# Design review: an antibody Fv against a bacterial ubiquinol-cytochrome c reductase iron-sulfur subunit

The target was the iron-sulfur subunit of a bacterial ubiquinol-cytochrome c reductase.

Target sequence: MHSVTFLQDQQVYIVRLPEGFYAVSAVCTHLGCITQWKPDADMIACPCHGSKFHPDGTKIEGPAPRPLPHFAISLTADGELLVDKLQIIKASQVLKA

Starting Fv, numbered sequentially along each chain: VH: EVQLLESGGGLVQPGGSLRLSCAASGFTLNYFYMSWVRQAPGKGLEWVSAITPDGDETYYADSVKGRFTISRDNSKNTLYLQMNSLRAEDTAVYYCAKHSRKNSYWGQGTLVTVSS VL: DIQMTQSPSSLSASVGDRVTITCRASQSVIDDLNWYQQKPGKAPKLLIYAAKNLQSGVPSRFSGSGSGTDFTLTISSLQPEDFATYYCQQIYDYKSLTFGQGTKVEIK

In silico complex, binder last:
């Protein structure tokens, strides 16, 4: 069970799991269109050419050549989530919280 | 421990070429945006170039476009800057930098002097 | 490119003074703004990341504030070791990681 929050200004999805968080790029790997979270279908959909992804960024279908990357995520001293779009991490990594 | 070690600086005449290297240790280079930043004597920091973690995209400041080429060899954990058609205004200490929102890290720099 | 303008370019202050340095971006960088300290002959050292977060090992007299286009670095009580040049850098536009021109802090 998971919940997805779109951080519009940062173009990132924060995915909450029972065991913690991960951050997934909202930028489609095909041509860079901004994807949309579709909660009813439990998927991330690109409006430009029809690429579709699971919440973990793995591809369901469409022309995108790669999964959506995961970004490094950490907690600040104030307890806020900090996403680092300059560091790509393995999709299996979860910030435990 | 994280270390970035630049090399390849030196004295070169205008129009000449140099290749800078930056050897990374203590982390795997291929997870990070990497950049070169330079500082002319007595001047401020100037971003020069950056490269994506997988090397798919490269970016350059206008002052160096067409003359400098950033590259990486992830198997050697090393970043490069090929500098061609060097000019006197390229004289600077060149830093290799790992950019991160939380743990940005810089090498100690290598001096490039372009002089007749 | 996003232009970063620091103010002042230099300042002189006494030990114990409160020092304020500002950085203005030509367009919003949200909170993707770093502050660095550089002493002569040394590589820059990260002080503040994500506009307001203190890097580990940095004294608590340093603080950062702001978002969008206007950012401030504050040294609440200037110490002799704080003589340095300070730079802001935006990392919002990762295709052009531009710096401010720097602020030199000199001890009176």
């Amino acid at each position: 069970m998971h919940s997805v929050t779109f951080l519009q200004d940062q173009q990132v999805y924060i995915v909450r799991l029972p065991e913690g968080f991960y951050a997934v790029s909202a930028v489609c790997t095909h041509l860079g269109c901004i994807t949309q979270w579709k909660p009813d279908a439990d998927m991330i959909a690109c409006p430009c050419h029809g690429s579709k992804f699971h919440p973990d960024g793995t591809k369901i279908e469409g022309p995108a050549p790669r999964p959506l990357p995961h970004f490094a995520i950490s907690l600040t001293a104030d307890g806020e989530l900090l996403v680092d779009k300059l560091q790509i991490i393995k999709a299996s990594q979860v910030l435990k919280a | 421990e994280v270390q970035l070690l630049e090399s390849g600086g030196g004295l070169v005449q205008p129009g000449g070429s140099l290749r800078l290297s930056c050897a990374a240790s203590g982390f795997t280079l291929n997870y990070f945006y990497m950049s070169w930043v330079r500082q002319a004597p007595g001047k401020g920091l100037e971003w020069v170039s950056a490269i994506t973690p997988d090397g798919d995209e490269t970016y350059y400041a206008d002052s160096v476009k067409g003359r400098f080429t950033i590259s990486r060899d992830n198997s050697k954990n090393t970043l490069y800057l090929q500098m061609n058609s060097l000019r006197a205004e390229d004289t600077a200490v060149y830093y290799c930098a790992k950019h991160s929102r939380k743990n940005s890290y810089w090498g100690q720099g290598t001096l490039v002097t372009v002089s007749s | 490119d996003i232009q970063m303008t620091q103010s002042p370019s230099s300042l002189s202050a006494s030990v114990g003074d409160r020092v304020t340095i500002t950085c203005r971006a030509s367009q919003s960088v949200i909170d993707d703004l770093n502050w660095y300290q550089q002493k002569p002959g040394k590589a820059p050292k990260l002080l503040i990341y994500a506009a307001k977060n203190l890097q580990s090992g940095v004294p608590s007299r340093f603080s950062g504030s702001g978002s969008g286009t206007d950012f401030t670095l504050t040294i609440s009580s200037l110490q002799p070791e704080d003589f340095a040049t300070y730079y802001c850098q935006q990392i919002y536009d990762y295709k052009s990681l531009t710096f401010g021109q720097g602020t030199k802090v000199e001890i009176k």

Nothing here was measured in the laboratory; all structures and effects on binding are computed predictions.

Round 1. The changes were VH H99Y + VL Y49S. H99, in CDR-H3, only grazed target L86, while the framework residue Y49 lay against target L82. The pair came out behind the starting design in the prediction, which left that design as the incumbent. The variant could not be placed reliably on the target. Serine may have left L82 uncovered, or tyrosine may have crowded CDR-H3.

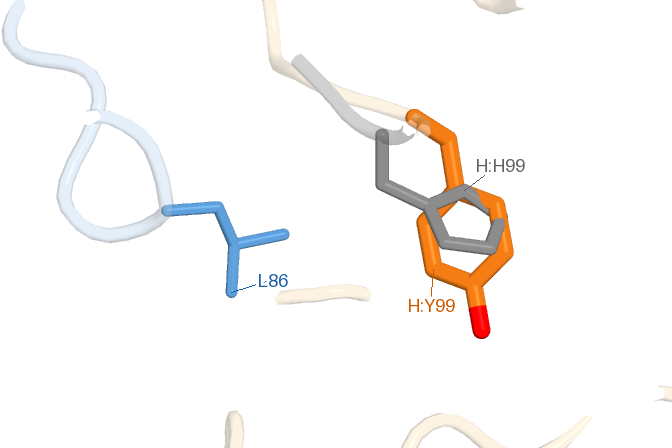
VH H99Y is shown near target L86, with the old side chain in gray, the new one in orange and target residues in blue. These views use one predicted model apiece and draw its polar contacts as dashes; the description keeps to bonds found in a majority of the models.

Round 2. VH H99E + VL N53Y changed the histidine at the edge of target L86 and a CDR-L2 asparagine resting on target T76. This variant outperformed the incumbent in silico and replaced it. Y53 lay against target T76 and D78 and hydrogen-bonded to both, although VL K52 lost its salt bridge to target E80. E99 still only brushed L86. Tyrosine's broad ring and polar tip offer the likelier explanation, but the changes were not separated.

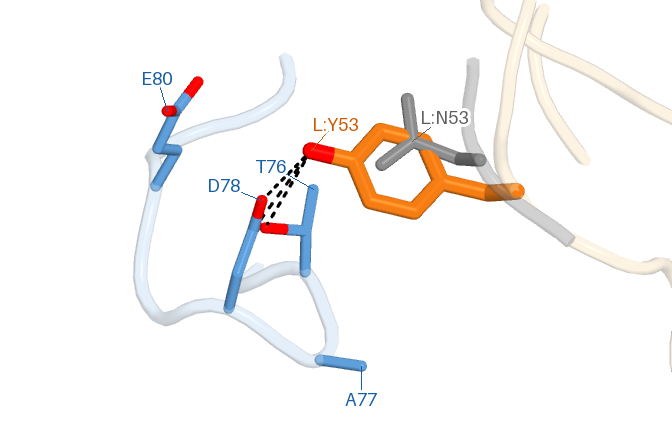
VL N53Y is shown with target T76, A77, D78 and E80.

Round 3. In VH D54Y + VL Y92R, the CDR-H2 aspartate had no lasting target contact and the CDR-L3 tyrosine hardly reached target D9. The prediction put the pair ahead, and both were carried forward. Y54 settled against target I88, and R92 formed a salt bridge with D9. Either could have helped, since one covered a hydrophobic side chain and the other supplied a complementary charge.

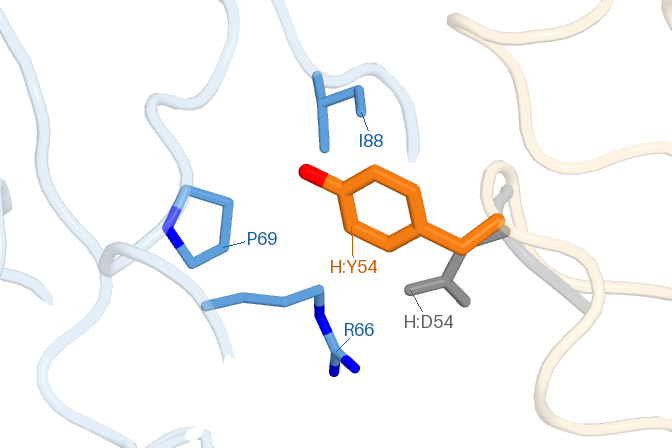
VH D54Y is shown with target R66, P69 and I88.

Round 4. VH E99H + VH S100A altered neighbors in CDR-H3, where E99 skimmed target L86 and S100 hydrogen-bonded to target D84. The variant underperformed in silico and was dropped. H99 remained marginal, A100 only brushed D84 and L86, and VH Y31 lost its packing against target I88. Removal of the serine hydroxyl is a plausible cause, though the return to histidine may have contributed.

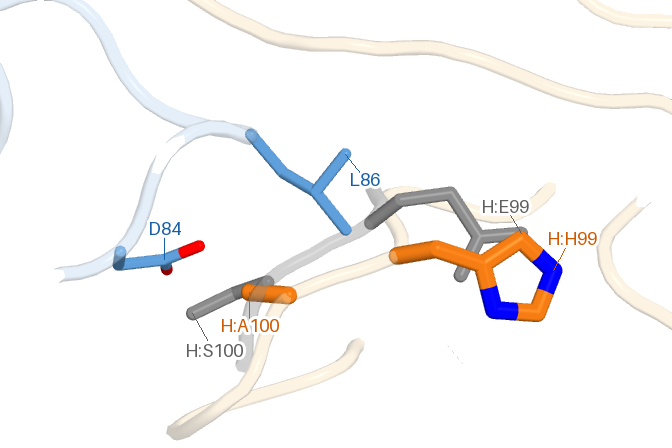
VH S100A and VH E99H are shown with target D84 and L86.

Round 5. The changes were VL Y53D + VL R92H. Y53 had packed and hydrogen-bonded at target T76 and D78, and R92 had paired with target D9. The result came out far behind in the prediction, so the incumbent stayed. D53 scarcely reached T76, and H92 had no persistent partner. VH Y31 also left target K90, and VH K102 left target L82. Both changes probably suited these acidic patches poorly, as one added negative charge and the other gave up a reliable positive charge.

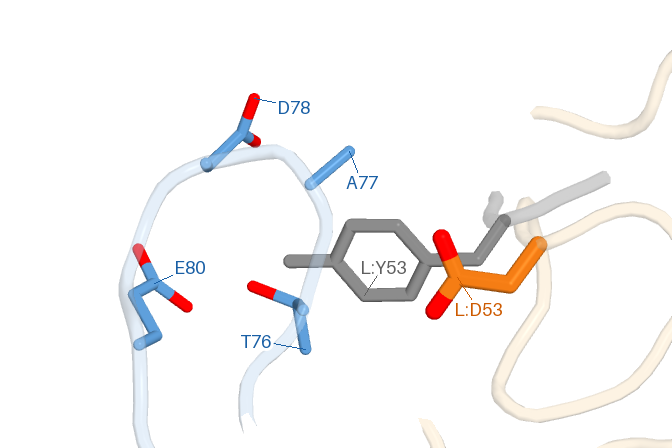
VL Y53D is shown with target T76, A77, D78 and E80.

Round 6. VH Y54D + VL I91V replaced the tyrosine on target I88 and a CDR-L3 isoleucine on target L86. In silico, the pair underperformed and was not kept. D54 made only glancing contact with target R66, and V91 nearly lost touch with L86. Reduced hydrophobic packing was the likely cost, with no way to divide it between the sites in this round.

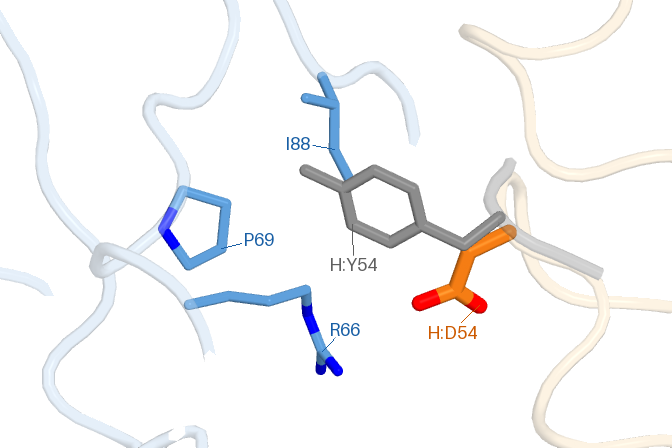
VH Y54D is shown with target R66, P69 and I88.

Round 7. VL I30F changed a CDR-L1 residue that, in the incumbent, only grazed target D9. It came out about level in the prediction, and isoleucine was retained. The phenylalanine did lie against D9, but a nonpolar ring offers a carboxylate neither a conventional hydrogen bond nor an opposite charge, which may be why the added contact brought no clear benefit.

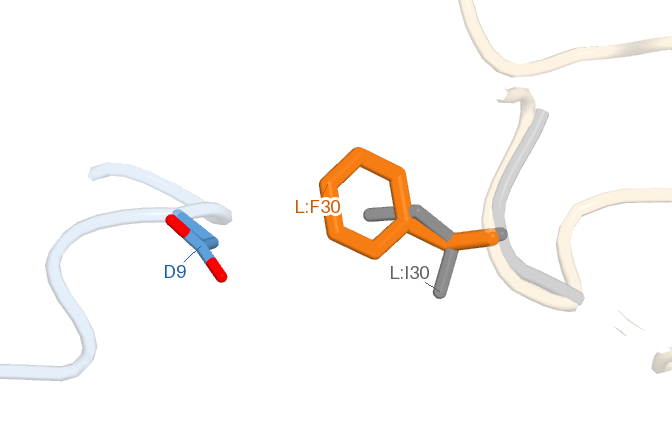
VL I30F is shown with target D9.

Round 8. VH F32N + VL Y94I replaced a CDR-H1 ring lying on target Q87 and a CDR-L3 ring lying on target L86. The pair came out ahead in the prediction and became the incumbent. I94 still packed against L86, whereas N32 only brushed L86 and Q87. VH Y31 lost contact with target K90, and VL Y53 lost its hydrogen bond to target T76. These contacts do not explain the gain.

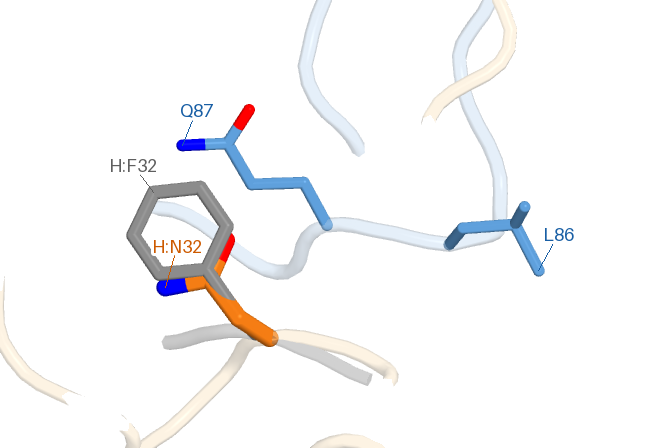
VH F32N is shown with target L86 and Q87.

Round 9. Next came VH Y33H + VH S100F. Y33, in CDR-H1, packed against target L86 and shared a backbone-to-backbone hydrogen bond with it; S100 bonded to target D84. The variant underperformed the incumbent in silico and was set aside. H33 preserved both kinds of contact, while F100 lay against target D84 and Q87 without a hydrogen bond. Suspicion falls on the bulky, nonpolar ring at 100, although histidine may also have covered L86 less well.

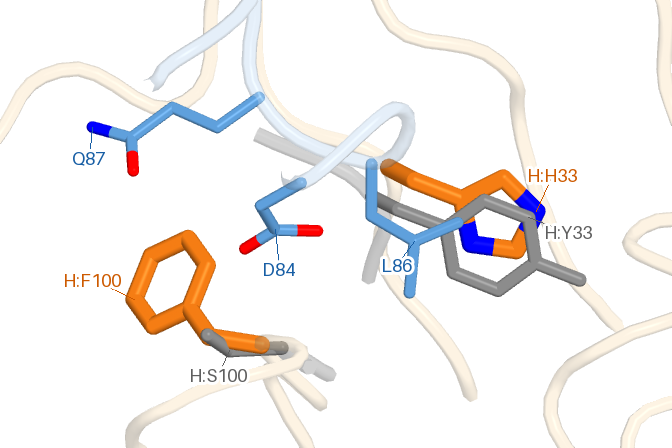
VH S100F and VH Y33H are shown with target D84, L86 and Q87.

Round 10. VH S100H alone replaced the serine bonded to target D84. The prediction placed it far behind, and serine stayed. Histidine hydrogen-bonded to target D84 and Q87 and packed against Q87, but the Fv shifted on the target. Hydrogen bonding was therefore not sufficient. Together with the alanine and phenylalanine variants, this suggested that the site needs a side chain that is both small and polar.

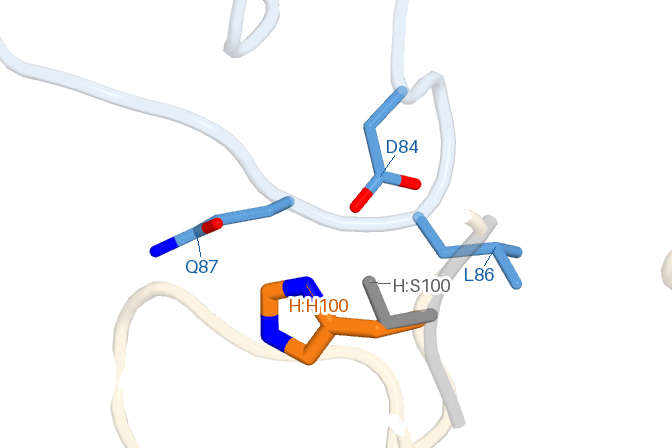
VH S100H is shown with target D84, L86 and Q87.

Round 11. VL I91V, now on its own, shortened the isoleucine resting on target L86. It underperformed in silico, leaving the incumbent unchanged. As in round 6, valine hardly reached L86. The extra carbon of isoleucine appears to be needed for close packing, and its loss could account for at least part of that earlier result.

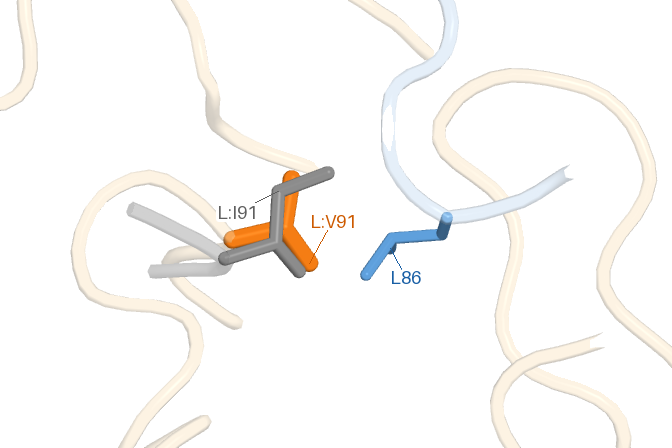
VL I91V is shown with target L86.

Round 12. VH G55N added a side chain at a CDR-H2 position with no consistent target contact. This change outperformed the incumbent in silico and was adopted. N55 itself only skimmed target R66. Its neighbor VH Y54, however, gained packing against R66 and a hydrogen bond to the backbone of target P67, and VH Y31 returned to target K90. The benefit was probably indirect, with asparagine favoring a loop shape that seated Y54 better.

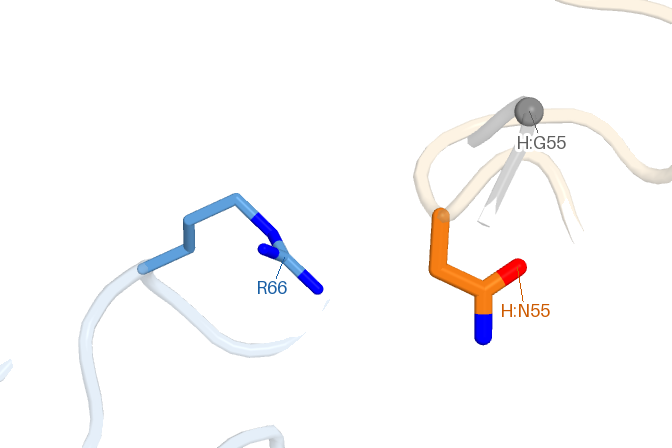
VH G55N is shown near target R66, with the old binder laid onto the new pose.

Round 13. The changes were VH N32R + VH R101Y. N32 lightly touched target L86 and Q87. R101, in CDR-H3, packed against target L82 and D84, hydrogen-bonded to the backbone of target V83, and bonded to D84 through its own backbone. The pair fell far behind in the prediction and was discarded. No dependable binding pose emerged. A rigid tyrosine probably could not reproduce arginine's reach and hydrogen bonding, though the long new side chain at 32 may also have interfered.

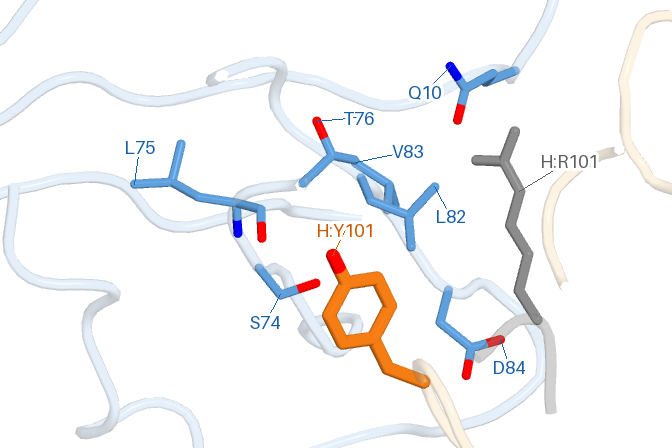
VH R101Y is shown near target L82, V83 and D84, with the variant laid onto the earlier design's pose.

Round 14. VH Y54F + VH S100F put phenylalanine at both sites. Y54 had been lying against target R66 and P69 while bonding to the backbone of target P67, and S100 had been bonding to target D84. The variant underperformed by a wide margin in silico, and the incumbent stood. Its placement on the target was uncertain. Each change removed a hydrogen-bonding hydroxyl, but F100 had already appeared in an unfavorable pair, so the cost of Y54F itself remained unknown.

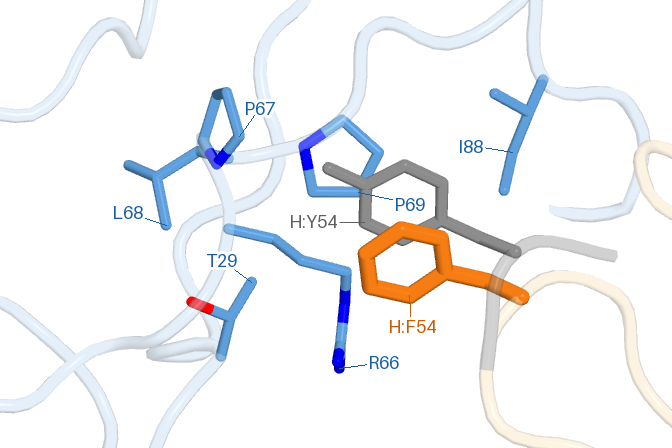
VH Y54F is shown with target R66, P67, P69 and I88.

Round 15. VH R101S + VL Y53I replaced the arginine spanning target L82, V83 and D84, and the tyrosine that covered target T76 and D78 and bonded to D78. This pair came out far behind in the prediction and was not carried forward. The modelled complex was too uncertain to assign contacts. Serine lacks arginine's length and charge, and isoleucine lacks tyrosine's ring and hydroxyl, so either change could have removed an anchor.

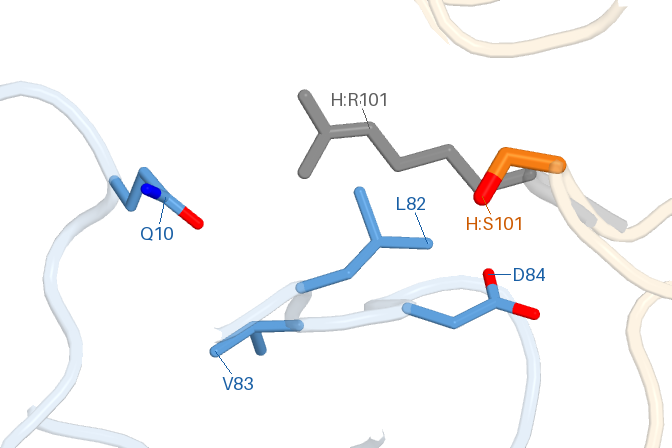
VH R101S is shown near target L82, V83 and D84, with the variant laid onto the earlier design's pose.

Round 16. VH N55D + VH S100E introduced acids in place of the asparagine grazing target R66 and the serine bonded to target D84. In silico, the variant underperformed heavily, and the incumbent was kept. D55 formed a salt bridge with R66, while E100 lay against target Q87 with its negative charge close to D84. Repulsion and extra bulk at 100 probably outweighed any benefit from the salt bridge, although N55D was never tested alone.

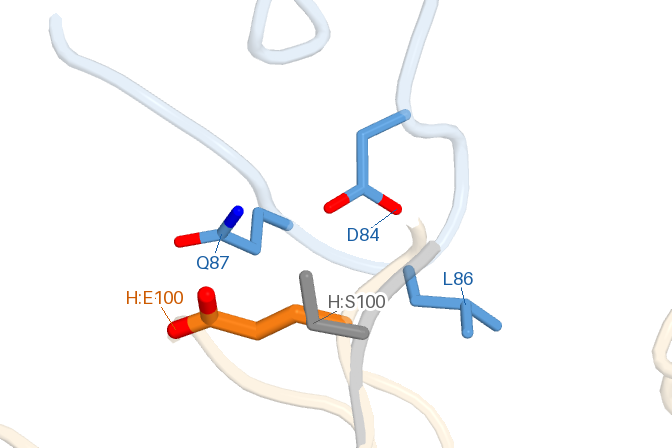
VH S100E is shown with target D84, L86 and Q87.

The best design was the incumbent from round 12, carrying VH F32N + D54Y + G55N + H99E and VL N53Y + Y92R + Y94I. It came out far ahead of the starting design in the prediction, with a confidently modelled interface.

Final Fv: VH: EVQLLESGGGLVQPGGSLRLSCAASGFTLNYNYMSWVRQAPGKGLEWVSAITPYNDETYYADSVKGRFTISRDNSKNTLYLQMNSLRAEDTAVYYCAKESRKNSYWGQGTLVTVSS VL: DIQMTQSPSSLSASVGDRVTITCRASQSVIDDLNWYQQKPGKAPKLLIYAAKYLQSGVPSRFSGSGSGTDFTLTISSLQPEDFATYYCQQIRDIKSLTFGQGTKVEIK

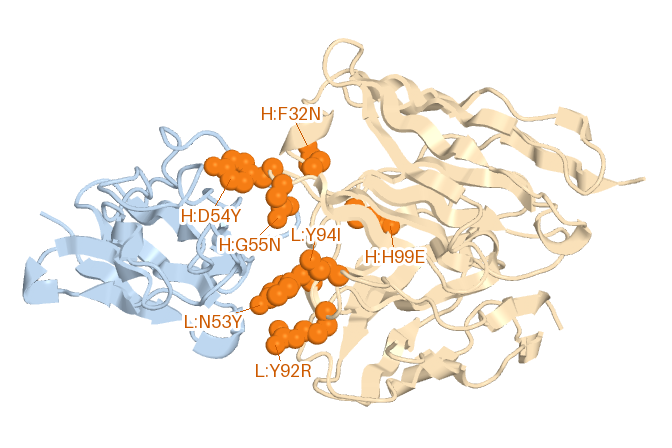
The whole final complex is shown with the target in pale blue, the binder in pale orange and the side chains that differ from the start as orange spheres.

The predictions favor a binder centered on the target stretch from L82 to K90. VH Y31 and Y33 made backbone hydrogen bonds to target I88 and L86, respectively. Hydrophobic cover came from VH Y33 and VL I91 on L86, VH P53 on I88, and VL Y49 and VH K102 on L82. Around target V83 and D84, the favored arrangement was a small hydroxyl side chain at VH 100 beside a long arginine at VH 101, though that arginine was only ever replaced alongside another change.

At the edges, the predictions favor side chains that combine packing with polar contacts. Tyrosine suited VL 53, against target T76 and D78, and VH 54, against target R66, P67 and P69, apparently helped by asparagine at VH 55. Positive residues suited the acidic patches: VL K52 paired with target D78, and VL R92 reached target D9, although in the final model it bonded to the D9 backbone instead of forming a salt bridge.

The predictions argue against bulk or negative charge at VH 100 and against shortening VL I91. On the evidence of paired changes, they also discourage replacing VH R101 or putting an acid at VL 53. Added contact alone was a poor guide, as it brought no clear gain at VL 30 and accompanied a large predicted loss at VH 100.